Interviewer: The target is a bacterial HD domain-containing protein, with this sequence: MICNRENSGIARDGADAGGKALAILYYFYPEDTPLRRMLVRHCEQVREKALAILVDSGVELDARLAADGAMLHDIGIGRCDAPKILCEGSEPYIAHGVIGARMLREYGAANGLDLEAFARICERHTGSGITAAEVRAQALPIPVRDYLPETLEEKLVCLADKFFSKSGDMKEKPLDRIRCSMRKFGPDAAARFDALCALFKVE

The starting minibinder is: VSEEEISRMSIYDVFRAIREKYGGSSDAIRVYYGVIDKASEVNKSMYSQSREETRRALRYFLYLALEAVRRSRTADEALARIRAI

Predicted starting complex, target first:
């Protein structure tokens, strides 16, 4: 028996190795809806991009944790009011990361699973991260605190996520377009994005 | 195999080969996560090496993983070959 084969929320055996993250996603999205299909497509795109960035960069990190984190990072969108991406909830969209983190922490507690690493990926993936100062200055409807990616896996998922929109044709954005968008949000957001790119040798 | 060929390897090449051979089946998912698990192992084994050395090791692994998928008839065979890398 391999003593380190088990992680909370991560499957290691061969029967359904990728199924734990997807099973959690299907728990919260139990019906085969256009929203679920879009969510799964987006999360799979982010996962593949994250792994491609990892290979190209040579950065050492937990690839499986990052891959599962990518599958779960947007788990909270269904609670949000974003009808253009099929989300018919009532919460502000900017909160989807905080909401997703709460959902995973509650699910983990109820099921005896340690999902903290994935909850952190959720709450720290929006924008290029968001600082408490930015929350206050922009009056964002989320608790005032930092939402910055800190681990390499959190940073990788945050970076990879920026390459894809959940709307339109969902195709990968060119890097220059992403940088332009980040500059519109402010110089600190742009600088954090550039630092993520530098860390992973992107472009 | 040449250094140029390895330097162009991408995880998308491996994922495409898996999808083409096994479709969207549970077999494809098993092989997919076998590749992810092994990529993580390779990355961890390079803890004391430069980023460039780690990149080369991961790309070489991807080349070997692609060949493992190409040469294997079944998902069990592909997974066994990948895990042996």
């Amino acid at each position: 028996m391999i003593c380190n084969r088990e992680n909370s929320g991560i499957a290691r055996d061969g029967a359904d190795a990728g199924g734990k993250a997807l099973a959690i996603l299907y728990y919260f999205y139990p019906e085969d809806t256009p929203l679920r299909r879009m969510l799964v497509r987006h999360c799979e795109q982010v996962r593949e991009k994250a792994l491609a960035i990892l290979v190209d960069s040579g950065v050492e990190l937990d690839a499986r944790l990052a891959a599962d984190g990518a599958m779960l990072h947007d788990i909270g969108i269904g609670r949000c009011d974003a009808p253009k991406i099929l989300c018919e909830g009532s919460e502000p969209y900017i909160a989807h990361g905080v909401i997703g983190a709460r959902m995973l922490r509650e699910y983990g507690a109820a099921n005896g699973l340690d999902l903290e690493a994935f909850a952190r990926i959720c709450e720290r993936h929006t924008g290029s991260g968001i600082t408490a100062a930015e929350v206050r200055a922009q009056a964002l409807p989320i608790p005032v605190r930092d939402y910055l990616p800190e681990t390499l896996e959190e940073k990788l998922v945050c970076l990879a996520d920026k390459f894809f929109s959940k709307s339109g044709d969902m195709k990968e954005k060119p890097l220059d377009r992403i940088r332009c968008s980040m500059r519109k949000f402010g110089p600190d957001a742009a600088a954090r994005f550039d630092a993520l790119c530098a860390l992973f040798k992107v472009e | 195999v040449s250094e140029e060929e390895i330097s162009r390897m991408s995880i998308y090449d491996v994922f495409r080969a898996i999808r083409e051979k096994y479709g969207g089946s549970s077999d494809a998912i098993r092989v997919y996560y076998g590749v992810i698990d092994k990529a993580s192992e390779v990355n961890k084994s390079m803890y004391s090496q430069s980023r460039e050395e780690t990149r080369r090791a991961l790309r070489y692994f991807l080349y070997l993983a692609l060949e493992a998928v190409r040469r294997s008839r079944t998902a069990d065979e592909a997974l066994a070959r990948i895990r042996a890398i």

Designer: All structures and binding effects discussed here are computed predictions, not laboratory measurements.

Interviewer: The first trial is K44R, in the binder's helix 3, where Lys44 only grazes target Glu60. What happens?

Designer: Predicted affinity holds level, and the starting design remains the parent, the best so far. Arg44 forms a salt bridge with Glu60, but water may compete too well for the pair to add much.

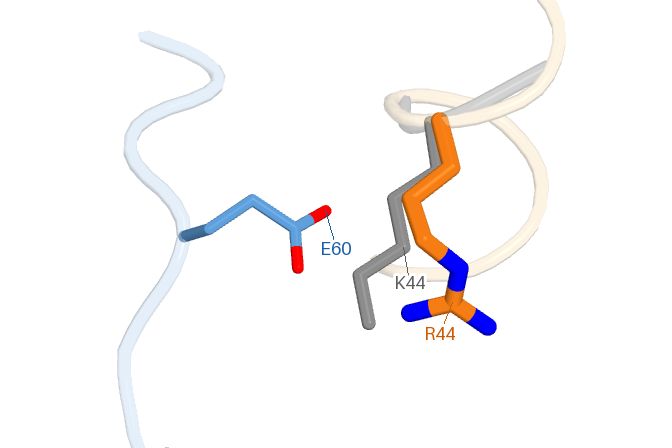
K44R beside target Glu60, with the old binder overlaid on the new pose, the old side chain gray, the new one orange and the target blue. Here and below, any dashes link polar atoms that lie close in one sampled model; only those that persist from model to model count as bonds in the text.

Interviewer: What about R51F? In helix 4, binder Arg51 hydrogen-bonds to the backbone of target Leu199 and lies against the similarly charged Lys201.

Designer: The modelled interface deteriorates. Phe51 still touches Lys201, but the hydrogen bond is gone, which probably outweighs any relief from charge repulsion.

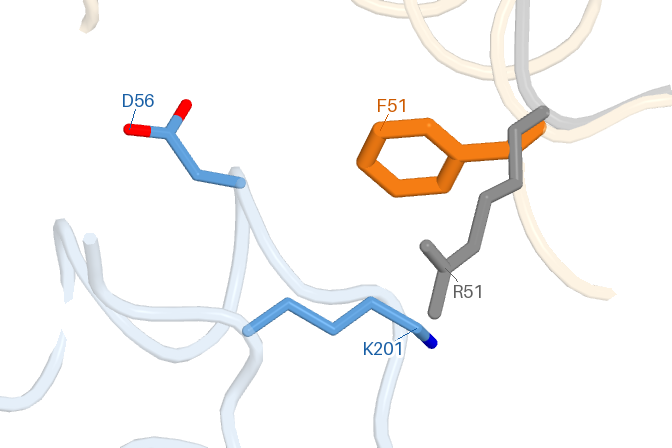
R51F with target Asp56 and Lys201, the old binder overlaid on the new pose.

Interviewer: Y33V changes a helix 3 tyrosine that touches target Gly18 and Arg64 and hydrogen-bonds to target Arg47. How does it fare?

Designer: It comes out behind in the prediction. Val33 keeps only the Arg64 contact, and the binder shifts. Its Asn43 now meets target Gly58, but its Asp37 loses a salt bridge with Arg64. Valine may be too short to hold that arrangement.

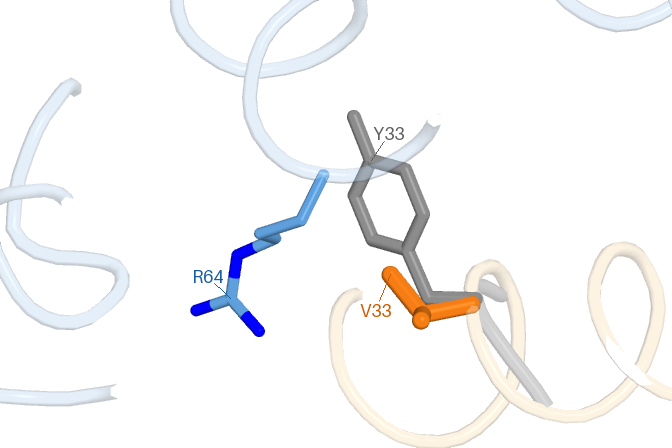
Y33V with target Arg64, the old binder overlaid on the new pose.

Interviewer: R51I returns to the binder arginine that bonds to target Leu199 beside Lys201. What does isoleucine do?

Designer: Predicted affinity falls. Ile51 touches Lys201 without bonding to Leu199, although binder Tyr33 gains a hydrogen bond to target Asp68. Both nonpolar replacements lose the backbone bond, suggesting that it matters.

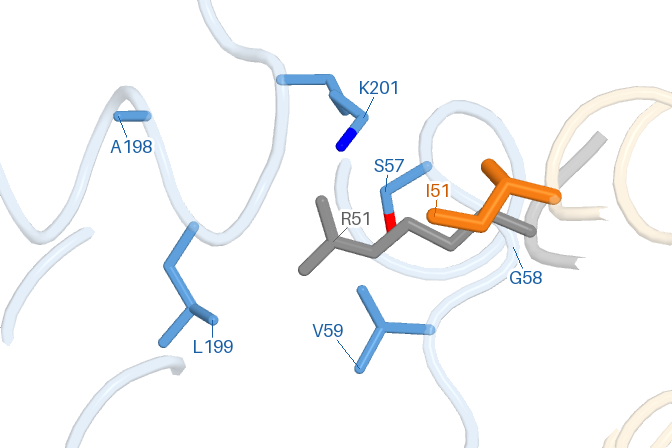
R51I among target Ser57, Gly58, Val59, Ala198, Leu199 and Lys201.

Interviewer: And D37W, at the helix 3 aspartate that pairs with target Arg64?

Designer: That mutation is predicted to destabilize the complex. Trp37 rests against Arg64, but the salt bridge disappears, as does binder Tyr33's contact with that arginine. A large ring seems a poor substitute for the complementary charge.

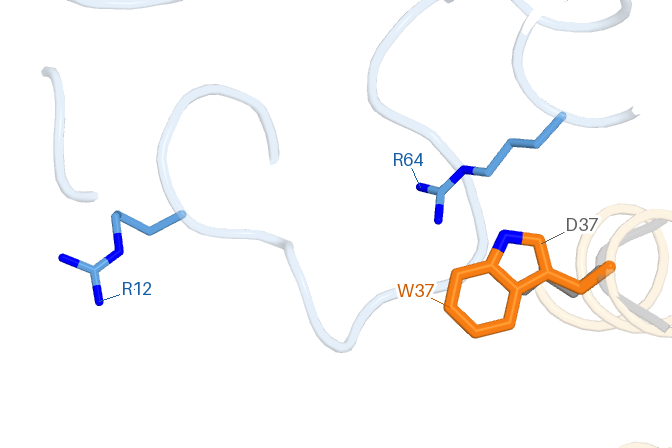
D37W with target Arg12 and Arg64.

Interviewer: In helix 4, binder Thr54 sits against target Gly58. What follows from T54L?

Designer: The variant comes out behind in the prediction. Leu54 meets the same glycine, and binder Tyr33 gains a hydrogen bond to target Asp68, so the contacts don't explain the decline.

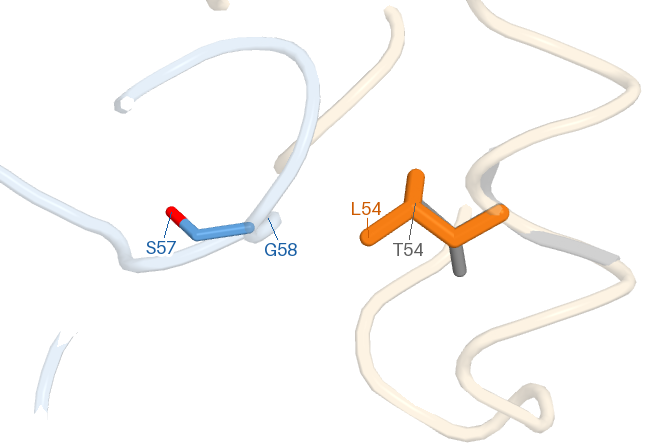
T54L with target Ser57 and Gly58, the old binder overlaid on the new pose.

Interviewer: N43V replaces a helix 3 asparagine that touches target Glu60 and hydrogen-bonds to the backbone of Leu61. What is the result?

Designer: The modelled interface is about as good as before, so the parent stays. Val43 retains the Glu60 contact without the hydrogen bond. Perhaps that bond barely repays the cost of taking the amide out of water.

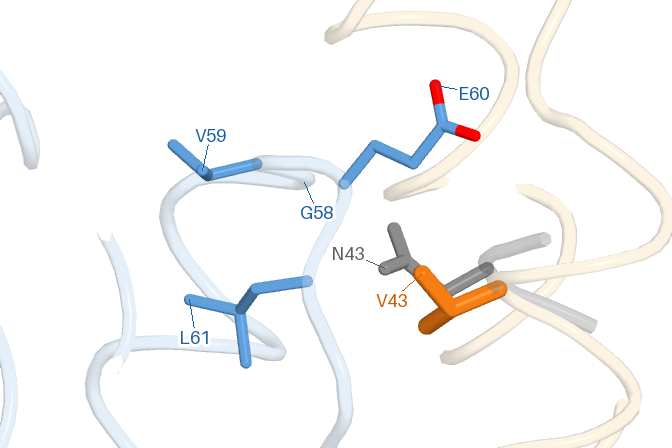
N43V beside target Gly58, Val59, Glu60 and Leu61.

Interviewer: How about I11W together with Y33M? Binder Ile11, in helix 2, touches target Leu51 and Ala52, while Tyr33 meets target Gly18, Arg47 and Arg64.

Designer: Predicted affinity falls sharply. The binder cannot be placed reliably, so there are no new contacts to interpret. Tryptophan might crowd the target helix, and methionine lacks tyrosine's hydroxyl, but neither mutation can be blamed alone.

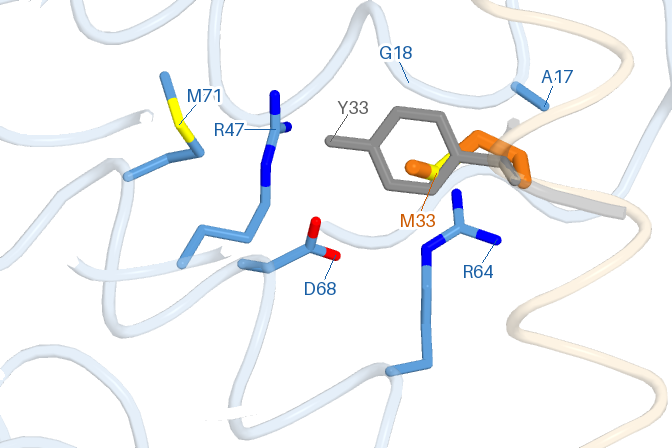
Y33M with target Ala17, Gly18, Arg47, Arg64, Asp68 and Met71, the variant overlaid on the parent's pose.

Interviewer: Y32Q changes the neighboring helix 3 tyrosine, which leans on target Arg47 and hydrogen-bonds to it. How does that compare?

Designer: The modelled interface improves greatly, and this becomes the parent. Gln32 keeps the hydrogen bond without the ring's packing. Binder Tyr33 gains a hydrogen bond to target Asp68, and binder Asn43 one to the backbone of target Val59, while binder Arg51 stops pressing against target Lys201. A slimmer polar side chain may let helix 3 settle better.

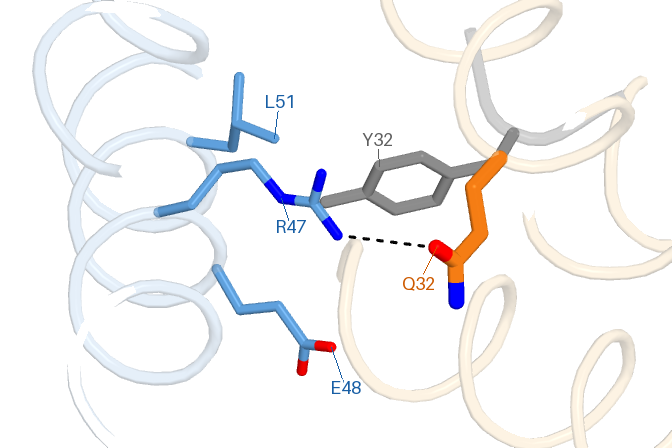
Y32Q with target Arg47, Glu48 and Leu51.

Interviewer: On that parent, what does R59K do? Binder Arg59, in helix 4, has a salt bridge with target Asp56.

Designer: Predicted affinity rises, and the mutation is carried forward alongside Y32Q. Lys59 preserves the salt bridge and also lies against target Val55 and Asp56. Its flexible hydrocarbon stem probably fits this surface while still delivering the charge.

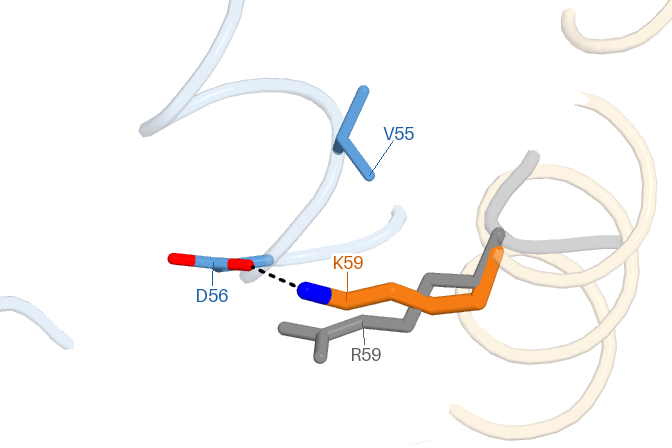
R59K with target Val55 and Asp56.

Interviewer: F15Y adds a hydroxyl to the helix 2 ring that contacts target Glu48 and Leu51. Where does it land?

Designer: Far behind the parent in the prediction. Tyr15 keeps Glu48 but loses Leu51, although binder Tyr12 gains a hydrogen bond to the backbone of target Lys49. The hydroxyl may be hard to bury, drawing the ring off the leucine.

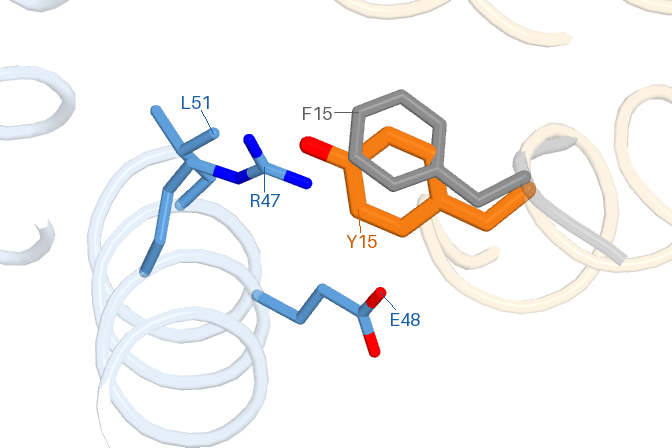
F15Y with target Arg47, Glu48 and Leu51.

Interviewer: And L58P, where the binder's helix 4 leucine rests on target Val55?

Designer: It is predicted to destabilize the complex severely. Pro58 has no consistent target contact, and the binder moves. Its Ile29, Tyr33 and Ile36 pick up target Gly18, Ala17 and Ala63, respectively, while its Ile36, Ser40 and Asn43 lose target Ala67, Ala63 and Glu60. Proline lacks a backbone amide hydrogen, so it probably distorts the helix as well as removing a hydrophobic contact.

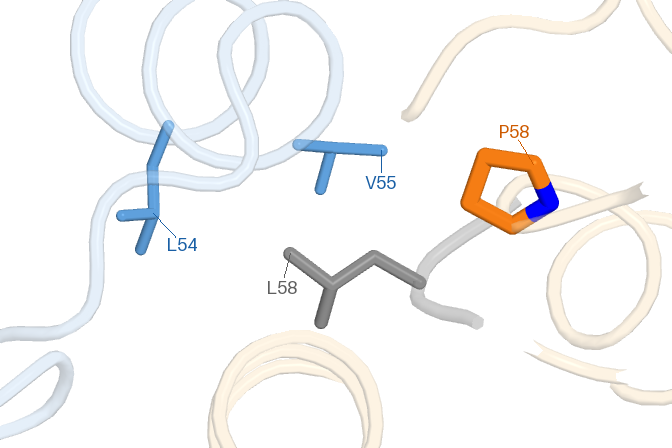
L58P with target Leu54 and Val55.

Interviewer: I82L lies in helix 5, where the isoleucine makes no lasting contact with the target. What happens there?

Designer: Predicted affinity is essentially unchanged, and the parent is retained. Leu82 also stays clear of the target. A salt bridge between binder Lys44 and target Asp62 disappears, apparently at little cost.

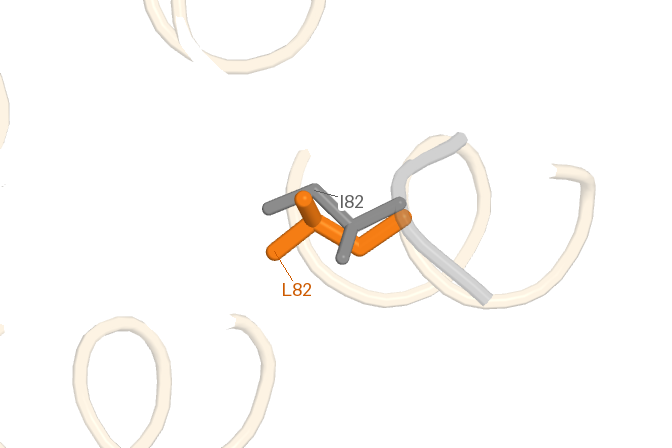
I82L, with no target residue near enough to be drawn.

Interviewer: What of R55K? In the parent, this helix 4 arginine lies against target Asp56.

Designer: The two designs come out about even in the prediction, so Arg55 stays. Lys55 makes the same contact, while binder Lys59 loses its packing against Asp56. Either long, positive side chain seems adequate.

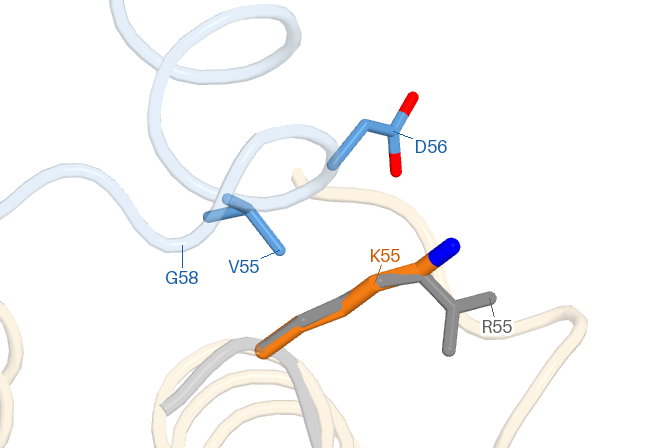
R55K with target Val55, Asp56 and Gly58.

Interviewer: A39L and Y47R come together. Binder Ala39, in helix 3, has no regular target contact, and binder Tyr47, in a loop, just brushes target Glu60. How does the pair do?

Designer: The modelled interface improves, and both mutations join the parent. Leu39 reaches target Val55, and the binder's new Arg47 lies against Glu60. Binder Ser40 gains a hydrogen bond to the backbone of target Arg64, while binder Lys59 loses packing against target Asp56 but keeps the salt bridge. Leucine may fill a hydrophobic gap and arginine may suit the acidic loop, but their contributions cannot be separated.

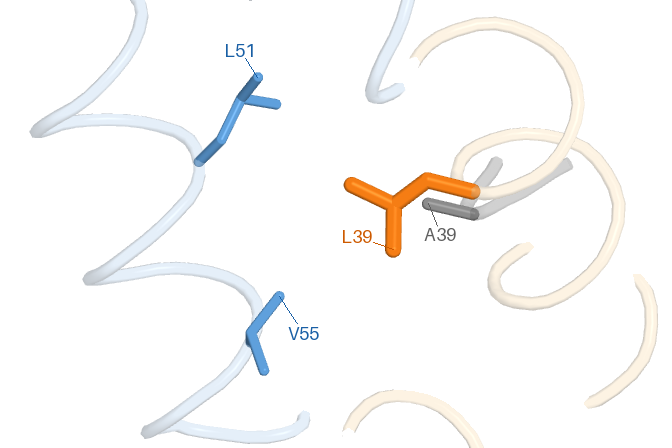
A39L with target Leu51 and Val55.

Interviewer: Which design is best overall?

Designer: The one carrying Y32Q, A39L, Y47R and R59K, which comes out far ahead of the start in the prediction and has a confidently modelled interface. Its sequence is: VSEEEISRMSIYDVFRAIREKYGGSSDAIRVQYGVIDKLSEVNKSMRSQSREETRRALKYFLYLALEAVRRSRTADEALARIRAI

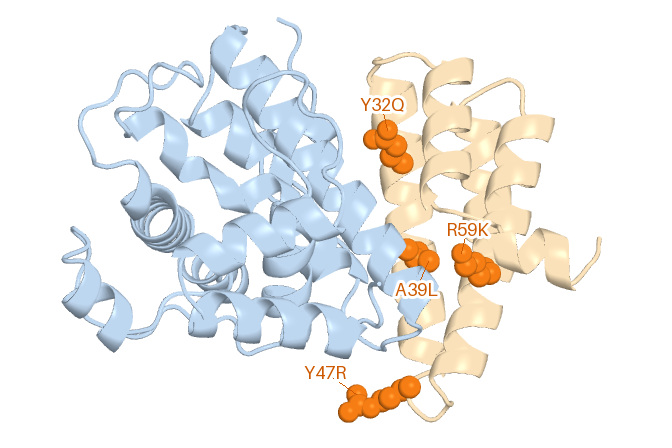
The whole final complex, with the target pale blue, the binder pale orange and side chains that differ from the start as orange spheres.

Interviewer: What does this target want from a binder?

Designer: The predictions favor hydrophobic cover over the target helix bearing Leu51, Ala52 and Val55. Binder Ile11, Tyr12, Phe15 and Ile36 cover the Leu51 and Ala52 patch, while binder Leu39, Leu58 and Leu62 gather around Val55.

Around that center, they favor matched charges: binder Arg19 with target Glu48, binder Asp37 with target Arg64, and lysine over arginine at binder position 59 for target Asp56. Glutamine at binder position 32 is strongly preferred to tyrosine as a hydrogen-bond partner for target Arg47. Binder position 51 appears to need a donor that reaches the backbone of target Leu199. Arginine at binder position 47, by target Glu60, is supported only together with Leu39.

Binder positions 43, 44, 55 and 82 tolerate the replacements tried. The predictions disfavor nonpolar residues at 51, valine at 33, tryptophan at 37 and leucine at 54. They weigh most heavily against a hydroxyl on the ring at 15, proline at 58, and I11W combined with Y33M.